# Shaping a Minibinder for a DUF2218 Protein

A phenylalanine on a loop marks this binding site on a bacterial DUF2218 domain-containing protein, next to a helix rich in charged side chains.

Target sequence: MTLLAAHARVATPTPERYVTRLCKHFAHKVEVERDEGHGRIAFPFGTCTLDAEPDTLVMRVEGDDAEAVSRLEDVVTRHLHGFVPAGESLAVTWTAA

Starting minibinder, 63 residues: MESYEEMVDRFFDRLLDELFWAMAEMLKENAGASAAERRAIFRRYQTYWEILERLKERLKERN

Co-folded model of the target and the binder:
């Protein structure tokens, strides 16, 4: 089994807020582990980890193949954007690892 | 009051989310499937996802 990975570094003054919101959202559906400023979301086909760094939300996804990684990138990005206040935007660019 | 574009985005976000969880359930129910069978499931849902994205963009362009 070969894991593929990607990450995105998102500039935001409130990275811990987004870690919390994303983790709470997905915890209704899948297993989620949280520590201070860190979250891990265990999907059936991969994993997303979230880390709050100064002024930066770091999102990482891992999956068994490119399709799994692509789907995880999409779902995490869409939900992140749903938490962004009206009139604001976050730039998300995924980089293969 | 949300704009037309915001309403379209929200509607399609819900559809894409439902599609994502349908795929996740299929993969969970087929946890013993071969790698090829699992890739076929991903490819099928990727096709649906791409169709929905194109429809969303068409709706936003024609308004």
């Amino acid at each position: 089994m070969t894991l593929l990975a990607a990450h995105a570094r998102v500039a935001t003054p409130t990275p811990e807020r987004y870690v919390t919101r994303l983790c709470k959202h997905f915890a209704h559906k899948v297993e989620v582990e949280r520590d201070e400023g860190h979250g891990r979301i265990a999907f059936p086909f991969g994993t997303c980890t979230l880390d709050a760094e100064p002024d930066t939300l770091v999102m990482r996804v891992e999956g068994d193949d490119a399709e799994a990684v692509s789907r995880l990138e999409d779902v995490v990005t869409r939900h992140l954007h749903g938490f962004v206040p009206a009139g604001e935007s976050l730039a998300v660019t995924w980089t293969a690892a | 009051m949300e704009s037309y574009e915001e309403m379209v985005d929200r509607f399609f976000d819900r559809l894409l989310d439902e599609l994502f969880w349908a795929m996740a359930e299929m993969l969970k129910e087929n946890a013993g499937a071969s790698a090829a069978e699992r890739r076929a499931i991903f490819r099928r849902y990727q096709t649906y996802w791409e169709i929905l994205e194109r429809l969303k963009e068409r709706l936003k362009e024609r308004n």

That phenylalanine, target F45, meets both binder helices. The first also reaches target F26, P44, V75 and H79, while the second lies against target E67, R71 and D74. All structures and outcomes here come from a predictive model, and real binding may differ.

Each mutant makes substitutions in the incumbent, the best binder so far.

## The first helix and its neighbours

What happens with F to D at position 20, W to F at position 21 and Q to K at position 46?

Prediction: Modelled binding is weaker. In the incumbent, F20 rests against target F43, F45, R71 and V75, W21 covers target F26, K29, V30 and F43, and Q46 hydrogen-bonds to target R71. The mutant has no reliable placement, plausibly because it loses nonpolar surface.

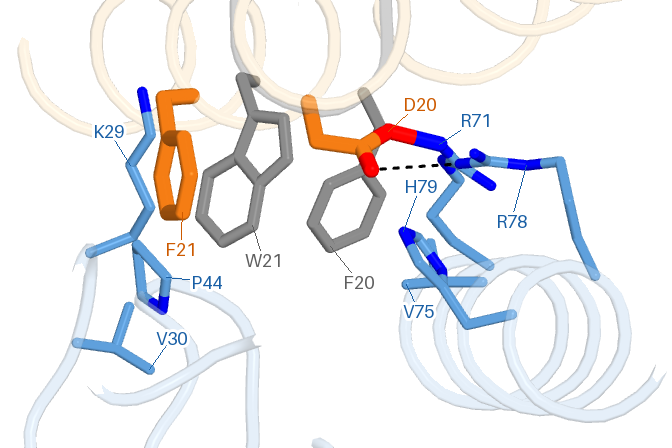
F to D at position 20 and W to F at position 21 near target K29 and V75, with old side chains gray, new ones orange and target residues blue. In every panel, a dashed line is a polar contact in that particular model; only those that persist from model to model count as bonds in the text.

How about F to E at position 20 with R to E at position 39?

Prediction: Computed affinity falls, and the binder's position becomes uncertain. Binder R39 only grazes target D65, so the likelier cost is a charge facing the target's hydrophobic patch.

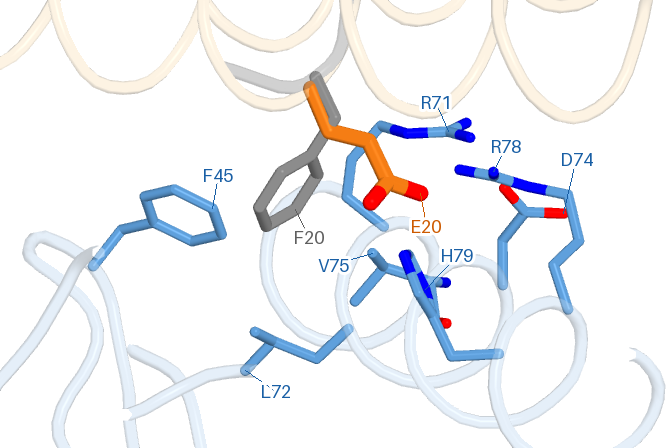
F to E at position 20, overlaid on the incumbent's pose near target F45 and V75.

What follows from D to N at position 13, M to S at position 23 and A to R at position 24?

Prediction: This mutant is far less likely to bind, by the model, and has no dependable pose. Serine may forfeit binder M23's contact with target F45 and R71, while arginine may crowd target P44.

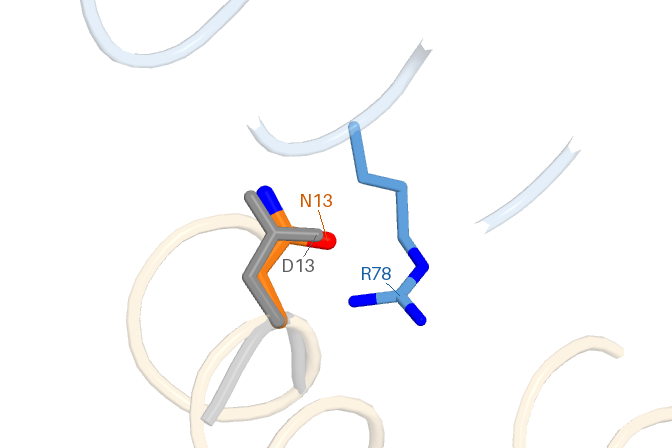
D to N at position 13, overlaid on the incumbent's pose beside target R78.

How does the binder fare with F to G at position 20, F to H at position 42 and E to L at position 53?

Prediction: Modelled binding is much weaker, with no clear docking arrangement. Both replaced phenylalanines touch target F45, so the mutant probably loosens each helix's hold on that ring.

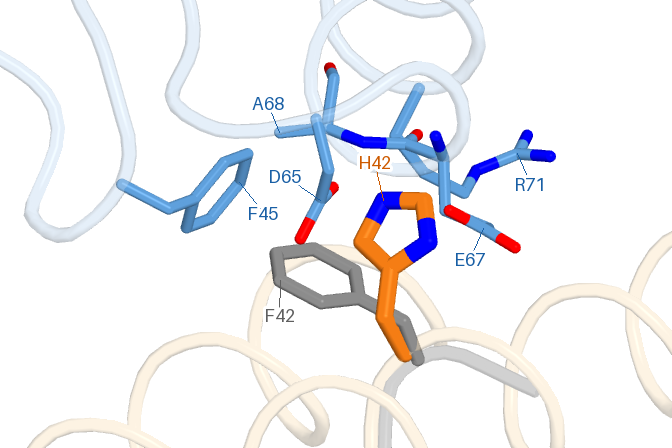
F to H at position 42, superimposed on the incumbent near target F45, A68 and R71.

What about D to G at position 13, L to P at position 16 and R to H at position 38?

Prediction: Expected affinity falls sharply, leaving no trustworthy pose. Glycine and proline tend to destabilize helices, and histidine is unlikely to preserve binder R38's salt bridge to target D64.

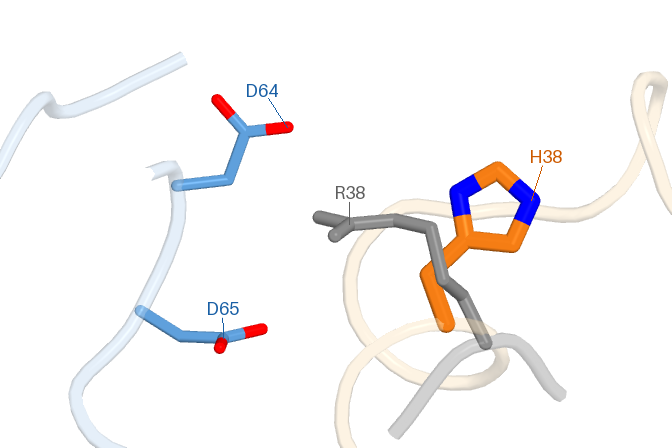
R to H at position 38, superimposed on the incumbent beside target D64 and D65.

What comes of D to Q at position 17, R to V at position 39 and E to A at position 53?

Prediction: The combination is predicted to be very harmful, and the pose is unresolved. Of the replaced residues, only D17 has a firm contact, a hydrogen bond to target H79, making its loss the leading suspect.

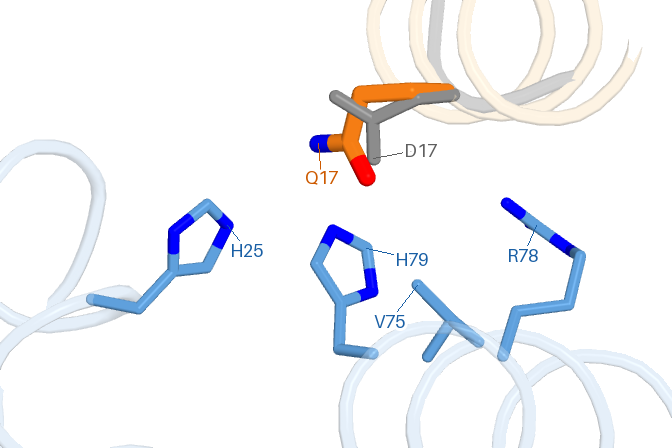
D to Q at position 17, overlaid on the incumbent's pose near target R78 and H79.

## Along the target's charged helix

What is the effect of E to R at position 50 with E to M at position 53?

Prediction: Modelled binding is stronger, and this mutant becomes the incumbent. Neither glutamate has a steady partner, whereas the new R50 forms a salt bridge with target E67. Binder M53 makes no lasting contact, though removing negative charge near an acidic surface may help.

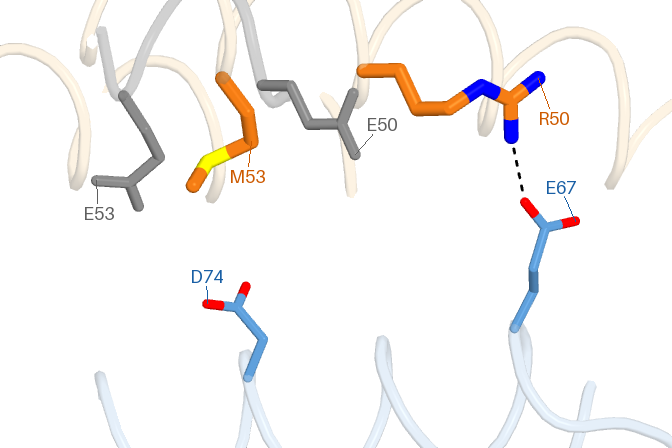
E to R at position 50 and E to M at position 53, with target E67 and D74.

How do L to E at position 16, D to E at position 17 and F to I at position 20 compare?

Prediction: Computed affinity drops, and no reliable pose emerges. Binder D17 now pairs with target R78 as well as H79, an arrangement that longer glutamate could strain. Isoleucine, branched near the backbone, may also fit poorly against target F45 and V75.

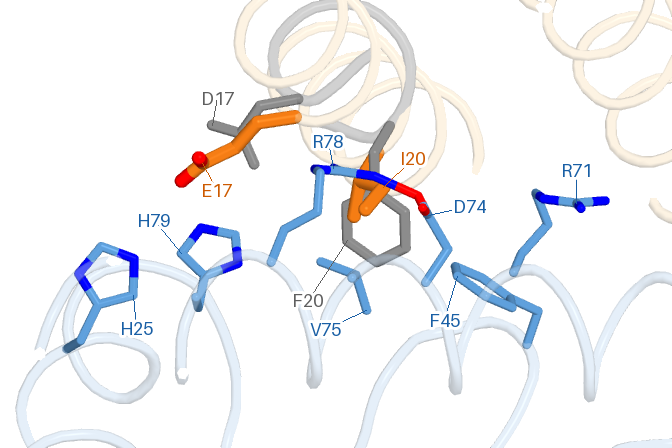
F to I at position 20 and D to E at position 17, superimposed on the incumbent near target F45, R78 and H79.

What if L to D at position 16 accompanies L to I at position 27?

Prediction: By the model, binding is far less likely. Aspartate is a poor helix former, and isoleucine could disturb binder L27's fit against target P44 and F45. Without a credible pose, both remain guesses.

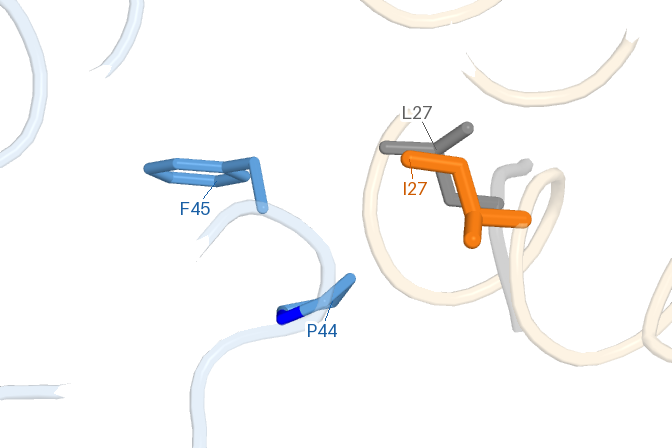
L to I at position 27 beside target P44 and F45.

Where do L to R at position 16, F to I at position 20 and W to Y at position 49 lead?

Prediction: Expected binding is much weaker, with placement uncertain. Binder R16 may repel target R78, while the other substitutions alter packing against target F45, V75 and R71.

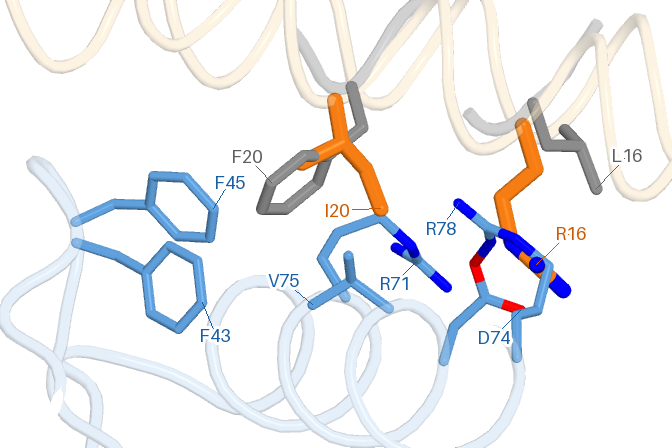
F to I at position 20 and L to R at position 16, overlaid on the incumbent's pose near target F45, V75 and R78.

What about A to V at position 24, Q to S at position 46 and W to Y at position 49?

Prediction: Computed affinity rises greatly, and all three substitutions carry forward. Binder Y49 keeps tryptophan's contact with target R71 and adds a hydrogen bond to target D74. Valine offers target P44 more nonpolar surface, while serine still touches target E67 but loses glutamine's hydrogen bond to target R71. No single substitution can take the credit.

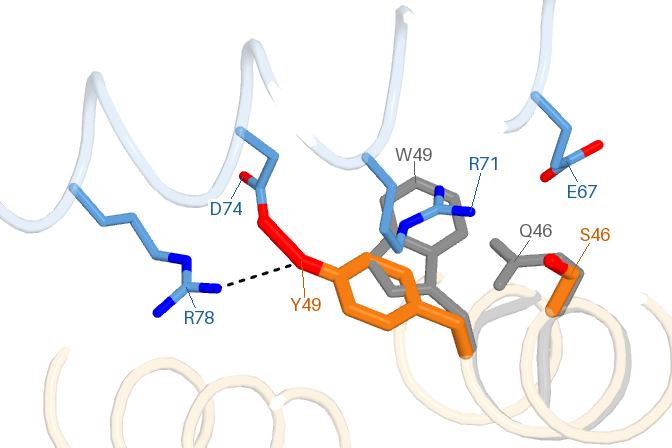
W to Y at position 49 and Q to S at position 46, with target E67, R71 and D74.

What results from D to E at position 13, L to T at position 16 and R to I at position 38?

Prediction: The model expects a very harmful effect and finds no settled pose. Binder R38 has no steady contact by now, so the cause may lie with binder D13 and L16, which flank target R78.

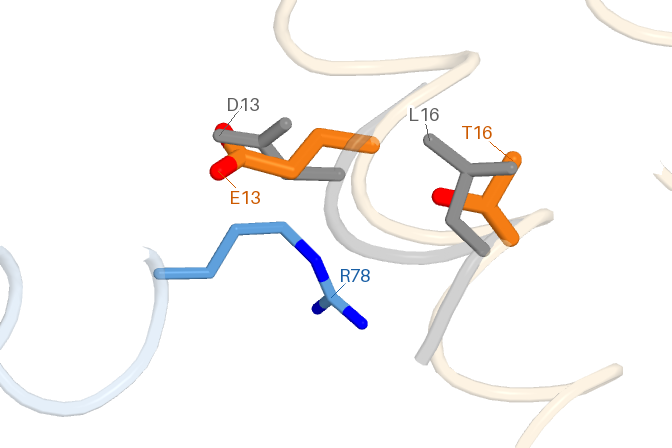
D to E at position 13 and L to T at position 16 beside target R78.

How does the binder respond to D to E at position 17, R to H at position 38 and R to N at position 50?

Prediction: Modelled binding weakens. Binder E17 retains the bonds to target R78 and H79, and position 38 stays unengaged. Binder N50 trades the salt bridge with target E67 for a hydrogen bond to target R71, probably a poor exchange.

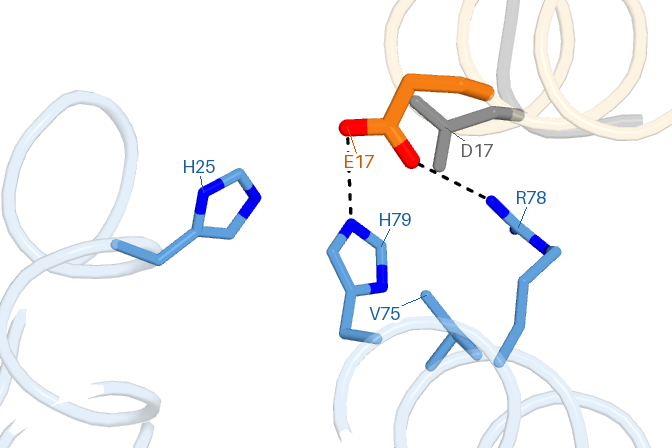
D to E at position 17 near target R78 and H79.

## The aromatic contacts

What happens with D to E at position 13, F to Y at position 20 and R to H at position 38?

Prediction: Expected affinity falls steeply. Binder positions 20 and 23 both lose contact with target F45, and binder E13 only brushes target R78. Tyrosine's hydroxyl may be hard to accommodate in the nonpolar patch.

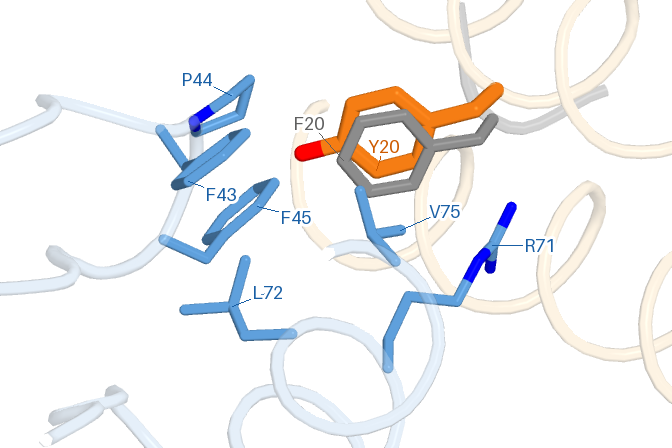
F to Y at position 20 among target F43, F45, R71 and V75.

And D to W at position 13 with Y to W at position 49?

Prediction: The pair is predicted to be very harmful. Both tryptophans keep their target neighbours, but position 49 loses its hydrogen bond to target D74, and position 13 no longer offers target R78 an opposite charge. Packing alone seems insufficient here.

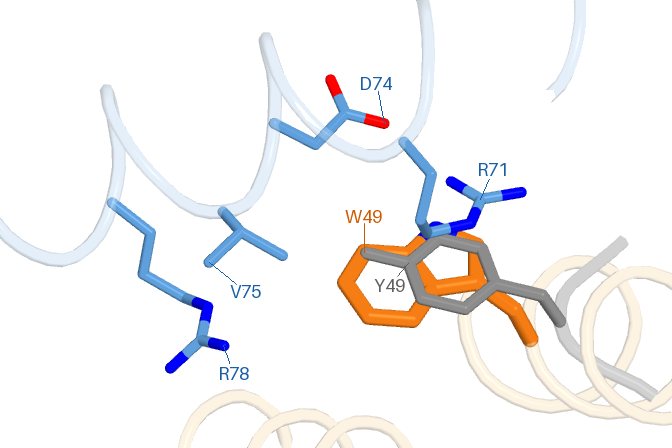
Y to W at position 49 near target R71 and D74.

What follows from L to S at position 27 and Y to E at position 49?

Prediction: Computed binding is far weaker, with no dependable placement. Serine likely gives up leucine's contact with target P44, while glutamate replaces a hydrogen-bonding ring with a charge that could repel target D74.

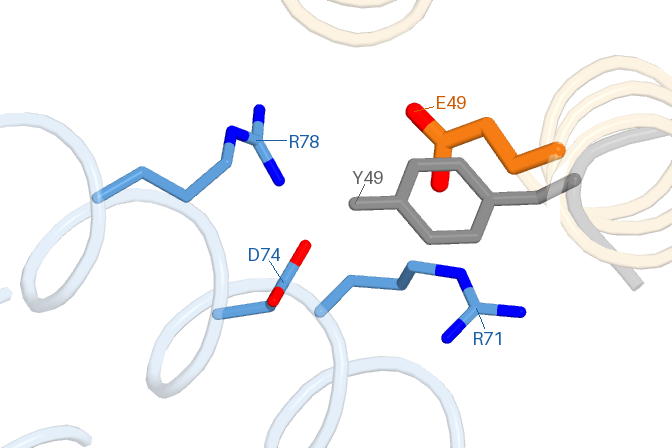
Y to E at position 49 with target R71, D74 and R78.

## The hydrophobic patch and its acidic rim

How do F to L at position 20, I to A at position 51 and M to Q at position 53 fare?

Prediction: This mutant is more likely to bind, by the model, and replaces the incumbent. Binder L20 keeps target F45 and V75 while releasing target F43 and R71. Binder Q53 gains a hydrogen bond to target D74, and position 51 stays out of contact. Elsewhere, binder R43 forms a salt bridge with target D65, so the gain may be largely polar.

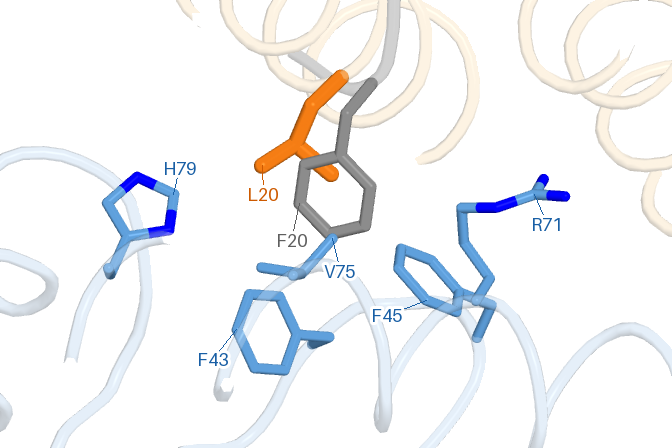
F to L at position 20 near target F43, F45 and V75.

What comes of E to R at position 18, Q to E at position 53 and N to Q at position 63?

Prediction: Modelled affinity falls. Binder positions 18 and 63 have no steady contacts, which points to position 53, where a hydrogen bond to target D74 gives way to neighbouring negative charges.

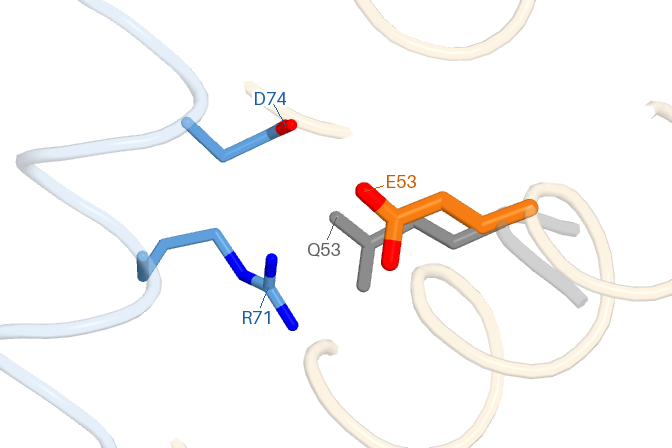
Q to E at position 53 beside target R71 and D74.

What about K to R at position 28, F to R at position 42 and S to A at position 46?

Prediction: Expected binding is weaker. Binder R28 keeps the hydrogen bond to target K29's backbone. Binder R42 gains salt bridges to target D64 and D65 but stops touching target E67, A68 and R71. Alanine cannot make serine's current hydrogen bond to target R71, and binder R43 and R50 lose their salt bridges. The losses apparently outweigh the gains.

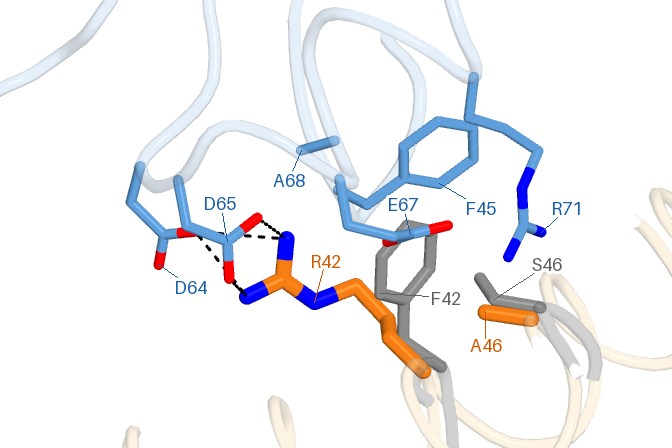
F to R at position 42 and S to A at position 46, with target F45, D64, D65 and R71.

## The whole interface

The best design is the incumbent carrying L20, V24, S46, Y49, R50, A51 and Q53, with predicted binding far stronger than at the start.

Final sequence: MESYEEMVDRFFDRLLDELLWAMVEMLKENAGASAAERRAIFRRYSTYYRALQRLKERLKERN

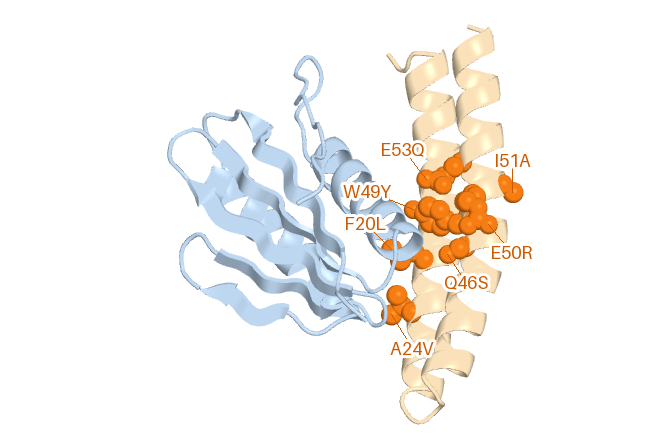
The final complex, with the target pale blue, the binder pale orange and side chains that differ from the start as orange spheres.

Because substitutions always arrive in groups, individual preferences are inferences. The predictions favor a nonpolar centre: leucine or phenylalanine at binder position 20, binder M23 and F42 against target F45, binder V24 and L27 against target P44, and binder W21 against target F26 and K29.

Around that centre they favor matched polar partners. Binder D13, L16 and D17 surround target R78, with D17 also bonding to target H79. Binder Y49 and Q53 donate hydrogen bonds to target D74, binder S46 reaches target R71, and binder R43 and R50 pair with target D65 and E67.

The predictions argue against acids, glycine, tyrosine or isoleucine at binder position 20, helix breakers in the first helix, arginine in place of binder F42, and negative charge facing target D74.